The target is an aminomethyltransferase C-terminal domain-containing protein from bacteria.

Target sequence (residues cited without a prefix): MGRQTLLKQKEAGPVKKLVGFELTEKGVPRQDYPVATAAGQPIGTVVTGLYAPSVDKYCGHAFVPPEYAAVGTPLQIIIRDKPKAAVVVKRPFYTPAYRK

Starting antibody Fv (heavy chain H:, light chain L:, each numbered sequentially): VH: EVQLQESGPSLVKPSQTLSLTCSVTGDSITSYGWSWIRKFPGNKLEYMGYIFLKRSTYYHPSLKSRISITRDTSKNQYYLQLNSVTTEDTATYYCARNDFIYWGQGTSVTVSS VL: DIVLTQSPATLSVTPGDSVSLSCRASQSVGKLLHWYQQKSHESPRLLIKYASTLESGIPSRFSGSGSGTDFTLSINSVETEDFGMYFCQQDFTSPVTFGGGTKLEIK

Backbone model:
């Protein structure tokens, strides 16, 4: 259901950017989880998620429209039907030397 | 074309529960998130909350103790319940898709003895 | 909560005038500021999204500008159908909030 909804909107929606995010509420972000605005508008999807046990933070990457890509922008990650607060953070550059 | 229509009582007594229905045609409610917004006398708009997916809900903090937003996908409808209403809840109530492109026509609700 | 302050509260103009309506946010909302028109007895109508993007079907005499905390809706050569209420709204952070509105009225 949510995956089909996000694919539907992705096909109809504008160009999206890959951003990093950190959860500010507890949750485990996983691939294909919905990303939504403060109003619950679905705007993107989680690409990857990870848990950083040493700092007890959950983070990941997501595709979102450019309007939501600025560092510091709040996002909602929908985790098991619950909106969890997140924030866009500066992501590492993922063009490793071997890919050039 | 996507259309939304609010329905429910126009008069509710204080301390009762206000229950409203938004009927959606032209799109599936599973494809978007859906909001309730109200406009008070004097033209002040208040965002009340949304439902996204099955039960991913958000409620305005001032309403959190007495609001519930639910949906029924088989009827393509979603609902507002507002408990323990007072005269301060007198407003025009709108349903809207969460991109705010499509709104219902609004339903006027008066809370009075 | 992010407070959106709209000014002026009322703007009286003659059709053909060009006008600007202001919306100021209590903290930055980036470009996540949207403009609505609401005529008497009608529902709100989205005009401008993301500060400056004209919604499909909205006449080109409407335009929006700004980012951060200061935003402007401009109407070039007001037409008689433009009279009504104008609201700004942010969805940068929860809760979603609206401005108090500007009433555009005939002069």
């Amino acid at each position: 259901m949510g995956r089909q909804t996000l694919l539907k909107q992705k096909e109809a929606g504008p160009v999206k950017k890959l951003v990093g995010f950190e959860l500010t509420e507890k949750g485990v972000p996983r691939q294909d989880y919905p990303v939504a605005t403060a109003a619950g508008q679905p705007i993107g999807t989680v690409v990857t998620g990870l848990y950083a046990p040493s700092v007890d933070k959950y983070c990941g990457h997501a595709f979102v429209p450019p309007e939501y890509a600025a560092v510091g922008t709040p996002l909602q990650i929908i985790i098991r039907d619950k909106p969890k607060a997140a924030v866009v953070v500066k992501r590492p550059f993922y063009t490793p030397a071997y890919r050039k | 074309e996507v259309q939304l229509q609010e329905s429910g009582p126009s008069l509710v007594k204080p301390s009762q529960t206000l229950s409203l229905t938004c009927s959606v045609t032209g799109d599936s409610i599973t494809s978007y998130g859906w909001s309730w917004i109200r406009k008070f006398p004097g033209n002040k708009l208040e965002y009340m909350g949304y439902i996204f997916l099955k039960r991913s809900t958000y409620y305005h903090p001032s309403l959190k103790s007495r609001i519930s937003i639910t949906r029924d996908t088989s009827k393509n409808q979603y609902y507002l319940q507002l408990n323990s209403v007072t005269t301060e809840d007198t407003a025009t109530y709108y349903c809207a898709r969460n991109d705010f492109i499509y709104w219902g026509q609004g339903t006027s609700v008066t809370v009075s003895s | 909560d992010i407070v959106l302050t709209q000014s002026p509260a009322t703007l009286s103009v003659t059709p053909g005038d060009s006008v600007s309506l202001s919306c100021r946010a209590s903290q930055s909302v980036g470009k996540l500021l949207h403009w609505y028109q609401q005529k008497s007895h009608e529902s709100p109508r989205l005009l401008i999204k993301y500060a400056s993007t004209l919604e499909s079907g909205i006449p080109s005499r409407f335009s929006g500008s700004g980012s951060g905390t200061d935003f402007t809706l401009s109407i070039n050569s007001v037409e008689t159908e433009d009279f009504g209420m104008y609201f700004c709204q942010q969805d940068f952070t929860s809760p979603v909030t609206f401005g108090g509105g500007t009433k555009l009225e005939i002069k």

All structures and binding effects here are computed predictions, and none has been tested by experiment.

## H:Y32F/H:G33T/H:S35P

What do three substitutions in CDR-H1 do to the starting design?

Predicted binding is essentially unchanged, so the start remains the running best. H:G33 only grazes the target, whereas H:T33 hydrogen-bonds to the G40 backbone. H:F32 newly brushes T5 and K8, and H:P35 loses serine's faint contact with A39. Meanwhile, H:N98 gives up its hydrogen bonds to the A39 and G40 backbone, so gains and losses may cancel.

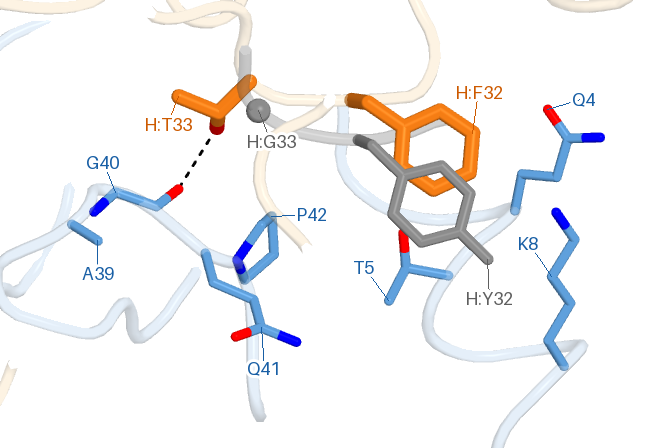
H:G33T/H:Y32F near T5, K8 and G40, with old side chains gray, new ones orange and target residues blue. Only one of the repeated predictions is pictured each time, with dashes for its possible hydrogen bonds; the text goes by what most predictions agree on, which may be fewer bonds.

## H:S56A

Does it matter if H:S56A removes a hydroxyl from CDR-H2?

The variant ranks about the same and is not kept. Serine rests against D81 and hydrogen-bonds to its backbone. Alanine holds the same place with a backbone-to-backbone bond, suggesting that the hydroxyl is dispensable.

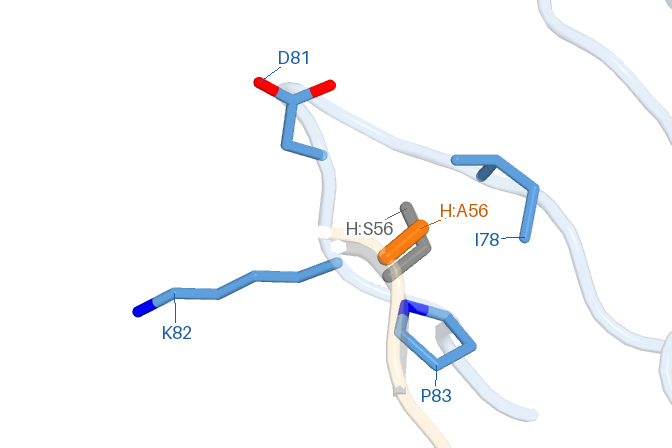
H:S56A beside target I78, D81 and P83.

## H:Y32D/H:Y50M/L:V96F

How does a variant spanning CDR-H1, CDR-H2 and CDR-L3 fare?

It ranks far worse and is dropped. In the running best, H:Y50 lies against A39 and G40, L:V96 meets A38 and A39, and H:Y32 has no consistent contact. The variant cannot be placed reliably, so its contacts are unknown. Removing one ring and adding another around this target loop may spoil the fit, but no single substitution can be blamed.

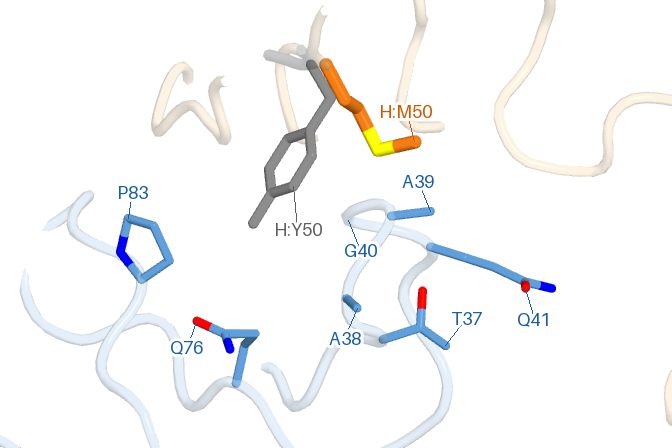
H:Y50M laid onto the earlier pose, near target A38, A39 and G40.

## L:F92Y

What follows when L:F92Y adds a hydroxyl in CDR-L3?

Predicted binding is improved, and this becomes the running best. The ring still lies against T73 and P74, while tyrosine adds a hydrogen bond to the G72 backbone. Elsewhere, L:Y50 gains a hydrogen bond to Y68. Adding polar contacts without sacrificing packing plausibly explains the benefit.

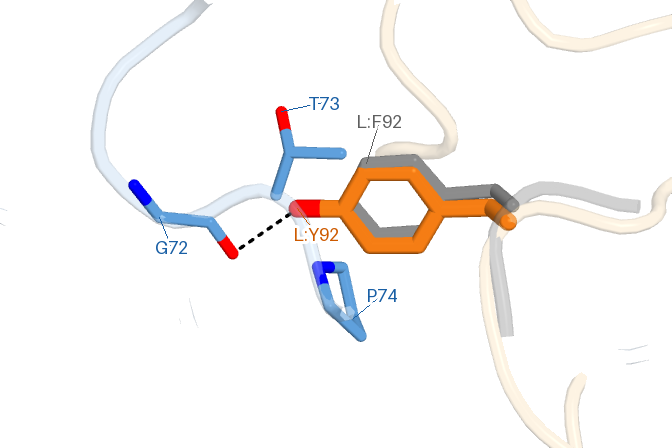
L:F92Y beside target G72, T73 and P74.

## H:L53F/H:S56H/H:Y58T

What happens when CDR-H2 gains two rings and loses another?

The combination is predicted to diminish binding greatly and is discarded. H:H56 meets K82 and P83 instead of bonding to D81. H:F53 keeps leucine's light contact with I78 but not P34, and H:T58 newly grazes P83. The binder shifts, and the bond from L:Y50 to Y68 disappears. The added bulk may be displacing the interface.

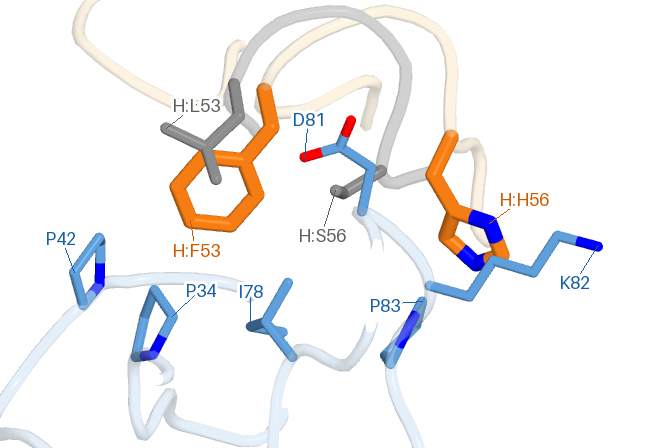
H:S56H/H:L53F with target I78, D81, K82 and P83.

## L:L32W

What is the effect of the larger side chain of L:L32W in CDR-L1?

It is computed to be highly unfavorable, so leucine stays. L:L32 nestles against E67 and Y68, whereas the variant yields no trustworthy arrangement of the complex. Tryptophan may be too large for this spot, though there are no new contacts to confirm that.

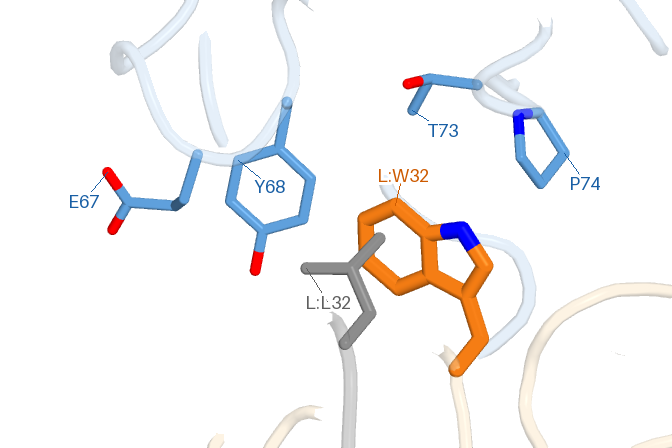
L:L32W near target E67 and Y68.

## H:S56A alongside L:Y92

Does H:S56A behave differently now that the running best carries L:F92Y?

Again predicted binding is about unchanged, and serine stays. Alanine preserves the contact with D81 and bonds to it through the main chain, which needs no side-chain hydroxyl.

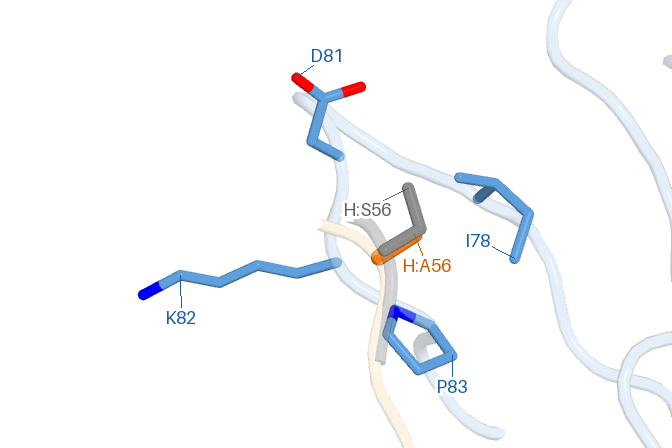
H:S56A with target D81, K82 and P83.

## H:Y50L

How does H:Y50L, an aromatic-to-aliphatic swap in CDR-H2, turn out?

Predicted binding is sharply reduced, and tyrosine is retained. Its ring covers A39 and G40, while the leucine variant has no dependable placement. Such small target residues leave their backbone exposed, and a flat ring probably fits that surface better than a branched chain.

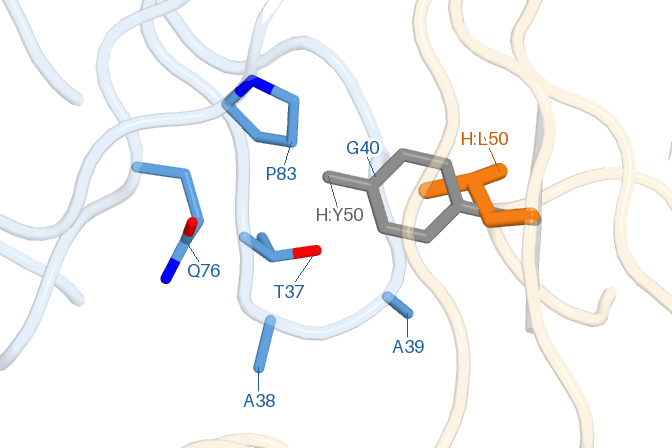
H:Y50L superimposed on the earlier pose, near target A39 and G40.

## L:D91E

What comes of lengthening an acidic CDR-L3 side chain with L:D91E?

The substitution is computed to be roughly neutral and is not adopted. In the running best, aspartate only skims T37, A38 and Y68. Glutamate reaches Y68 to pack and hydrogen-bond, and L:S94 gains a bond to the A38 backbone. The extra contacts do not explain the flat result, though ordering and desolvating a flexible, charged side chain may offset them.

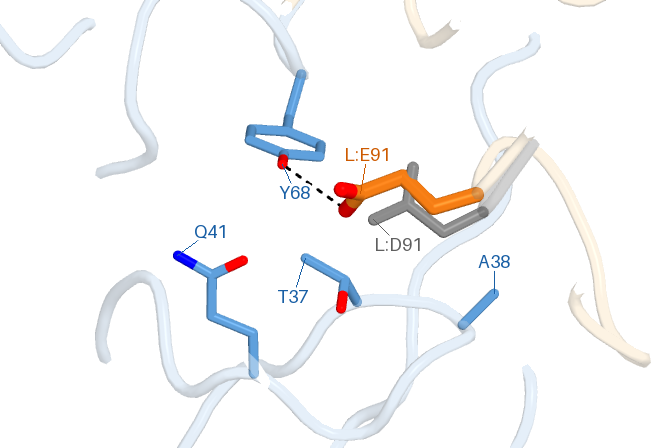
L:D91E among target T37, A38 and Y68.

## H:F52W

How does H:F52W, which enlarges a CDR-H2 ring, compare?

It is expected to hurt binding badly and is set aside. Phenylalanine sits on a hydrophobic patch formed by P34, P42 and I78. Tryptophan keeps P42 and I78 but trades P34 for G40, and the binder moves. H:Y50 gains a hydrogen bond to Q76, which apparently cannot make up for accommodating the larger ring.

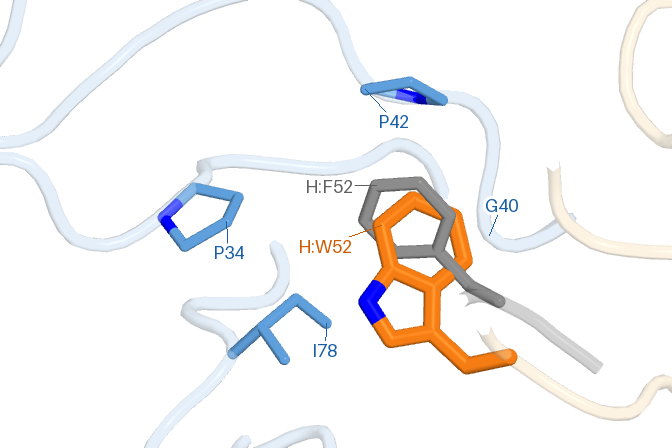
H:F52W with target P34, G40, P42 and I78.

## H:Y50F/H:F52Y/H:S56N

What do three conservative substitutions in CDR-H2 add up to?

Together they rank far worse, leaving the running best in place. H:F50 still covers A39 and G40, and H:N56 bonds to the D81 backbone while reaching I78. However, H:Y52 retains only P42 of its patch, and H:N98 loses its A39 bond and G40 contact. A hydroxyl may be unwelcome at the hydrophobic patch, but this variant does not isolate it.

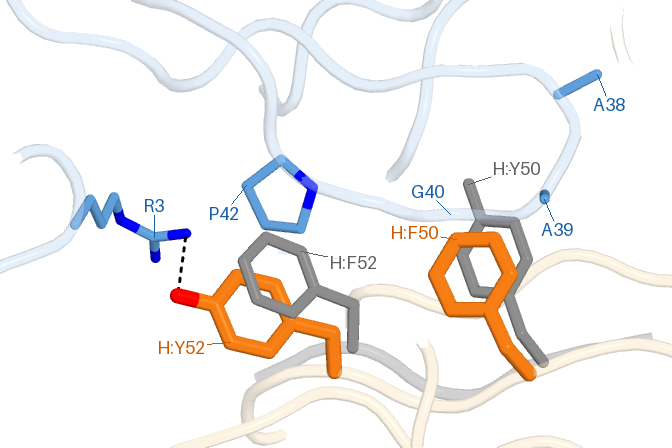
H:Y50F/H:F52Y near target A39, G40 and P42, with the old binder laid onto the new pose.

## H:F52L/H:S56I/L:Y92I

What if branched aliphatic residues occupy these CDR-H2 and CDR-L3 positions?

Predicted binding is greatly reduced, and none is carried forward. H:L52 holds P42 and I78 but loses P34. H:I56 contacts I78, D81 and P83 without serine's hydrogen bond. L:I92 keeps P74 but loses T73 and the G72 bond. Any of these changes could contribute.

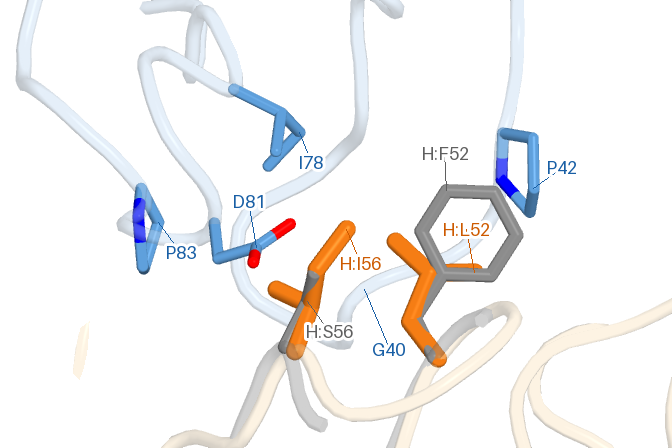
H:S56I/H:F52L near target P42, I78 and D81, with the old binder overlaid on the new pose.

## H:N98S

What does shortening a polar CDR-H3 residue through H:N98S do?

It is predicted to boost binding and joins L:F92Y in the running best. Like asparagine, serine hydrogen-bonds to the A39 backbone and touches A39 and Q41, but it drops the G40 contact. The contacts alone do not explain the gain; perhaps the smaller residue makes its bond with less crowding.

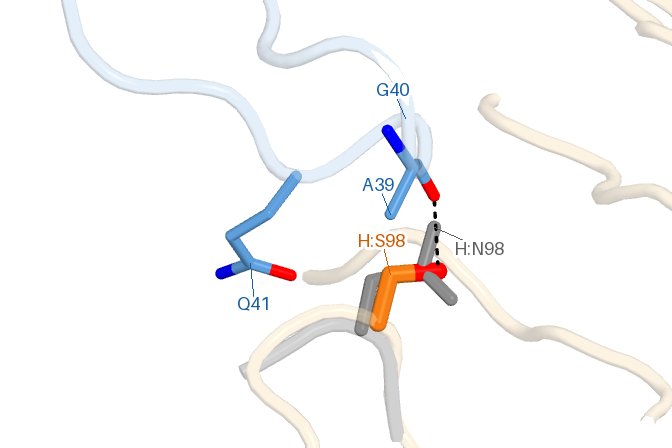
H:N98S beside target A39, G40 and Q41, with the old binder placed on the new pose.

## L:G30Q/L:Y92F/L:T93A

How do these substitutions in CDR-L1 and CDR-L3 play out?

The variant ranks about level with the running best and is not kept. Where glycine has no stable contact, L:Q30 hydrogen-bonds to T73 and the V71 backbone. L:F92 stays against T73 and P74 but loses the G72 bond, and L:A93 exchanges threonine's P74 contact for a slight touch on A38. The new bonds may compensate for the losses.

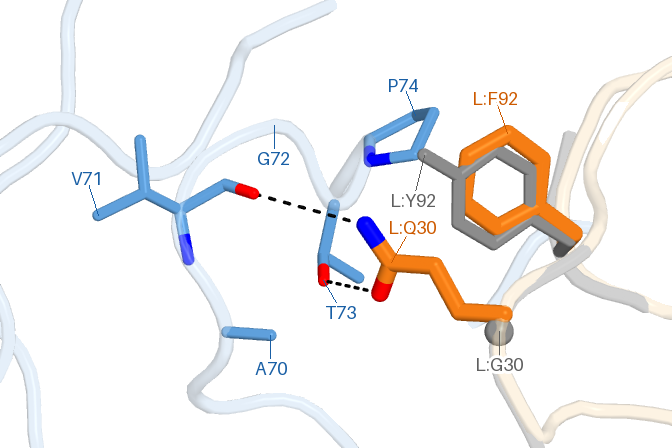
L:Y92F/L:G30Q along target V71, G72, T73 and P74.

## H:F52L/H:S56A/L:Y92F

What results from trimming two side chains in CDR-H2 and one in CDR-L3?

The set is computed to be favorable and becomes the running best. H:L52 keeps P42 and I78 without P34, H:A56 still rests on D81, and L:F92 stays on T73 and P74. The hydrogen bonds to D81 and G72 go, while H:Y50 gains contact with P83. These contacts do not readily explain the gain, and no substitution earns sole credit. The earlier variant containing H:F52L may have suffered from its isoleucines, although it also lacks H:N98S.

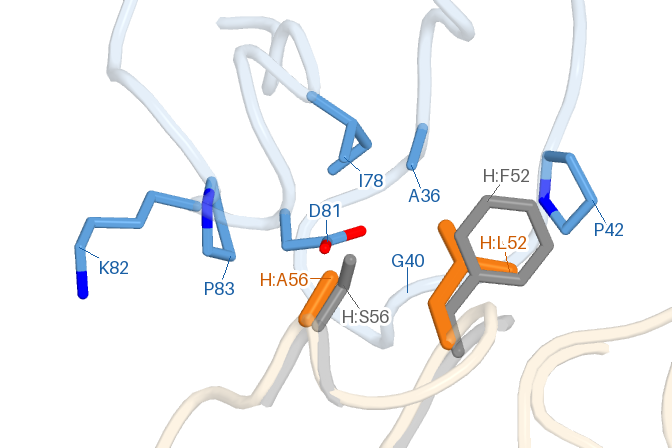
H:F52L/H:S56A with target P42, I78, D81 and P83.

## What the predictions favor

The best design overall carries H:F52L/H:S56A/H:N98S, with the original L:F92 restored. It ranks far better than the start, and its interface is modeled with confidence.

Its sequence is: VH: EVQLQESGPSLVKPSQTLSLTCSVTGDSITSYGWSWIRKFPGNKLEYMGYILLKRATYYHPSLKSRISITRDTSKNQYYLQLNSVTTEDTATYYCARSDFIYWGQGTSVTVSS VL: DIVLTQSPATLSVTPGDSVSLSCRASQSVGKLLHWYQQKSHESPRLLIKYASTLESGIPSRFSGSGSGTDFTLSINSVETEDFGMYFCQQDFTSPVTFGGGTKLEIK

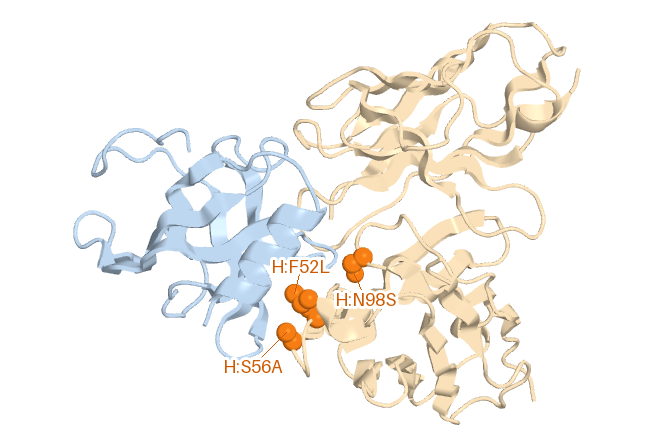
The final complex, with the target pale blue, the binder pale orange and the side chains of H:F52L/H:S56A/H:N98S as orange spheres.

The predictions favor a close fit around the target loop from A38 to Q41. Aromatic H:Y47, H:Y50 and H:F100 and compact L:V96 surround A39, while H:S35, H:Y47 and H:S98 hydrogen-bond to its backbone. Serine is preferred to asparagine at H:98.

On one flank, they favor a moderately sized hydrophobic residue at H:52, leucine or phenylalanine, against P42 and I78, and a small one at H:56, alanine or serine, beside D81. On the other, they favor a phenylalanine or tyrosine ring at L:92 over T73 and P74, with L:L32 and L:Y50 against E67 and Y68 and either acidic residue at L:91 near Y68.

The clearest substitutions to avoid are tryptophan at H:52 or L:32 and leucine at H:50. Larger residues at H:56, tyrosine at H:52 and isoleucine at L:92 are suspect, but appear only in combinations. Extra hydrogen bonds often leave predicted binding unchanged, so fit appears to be the better guide.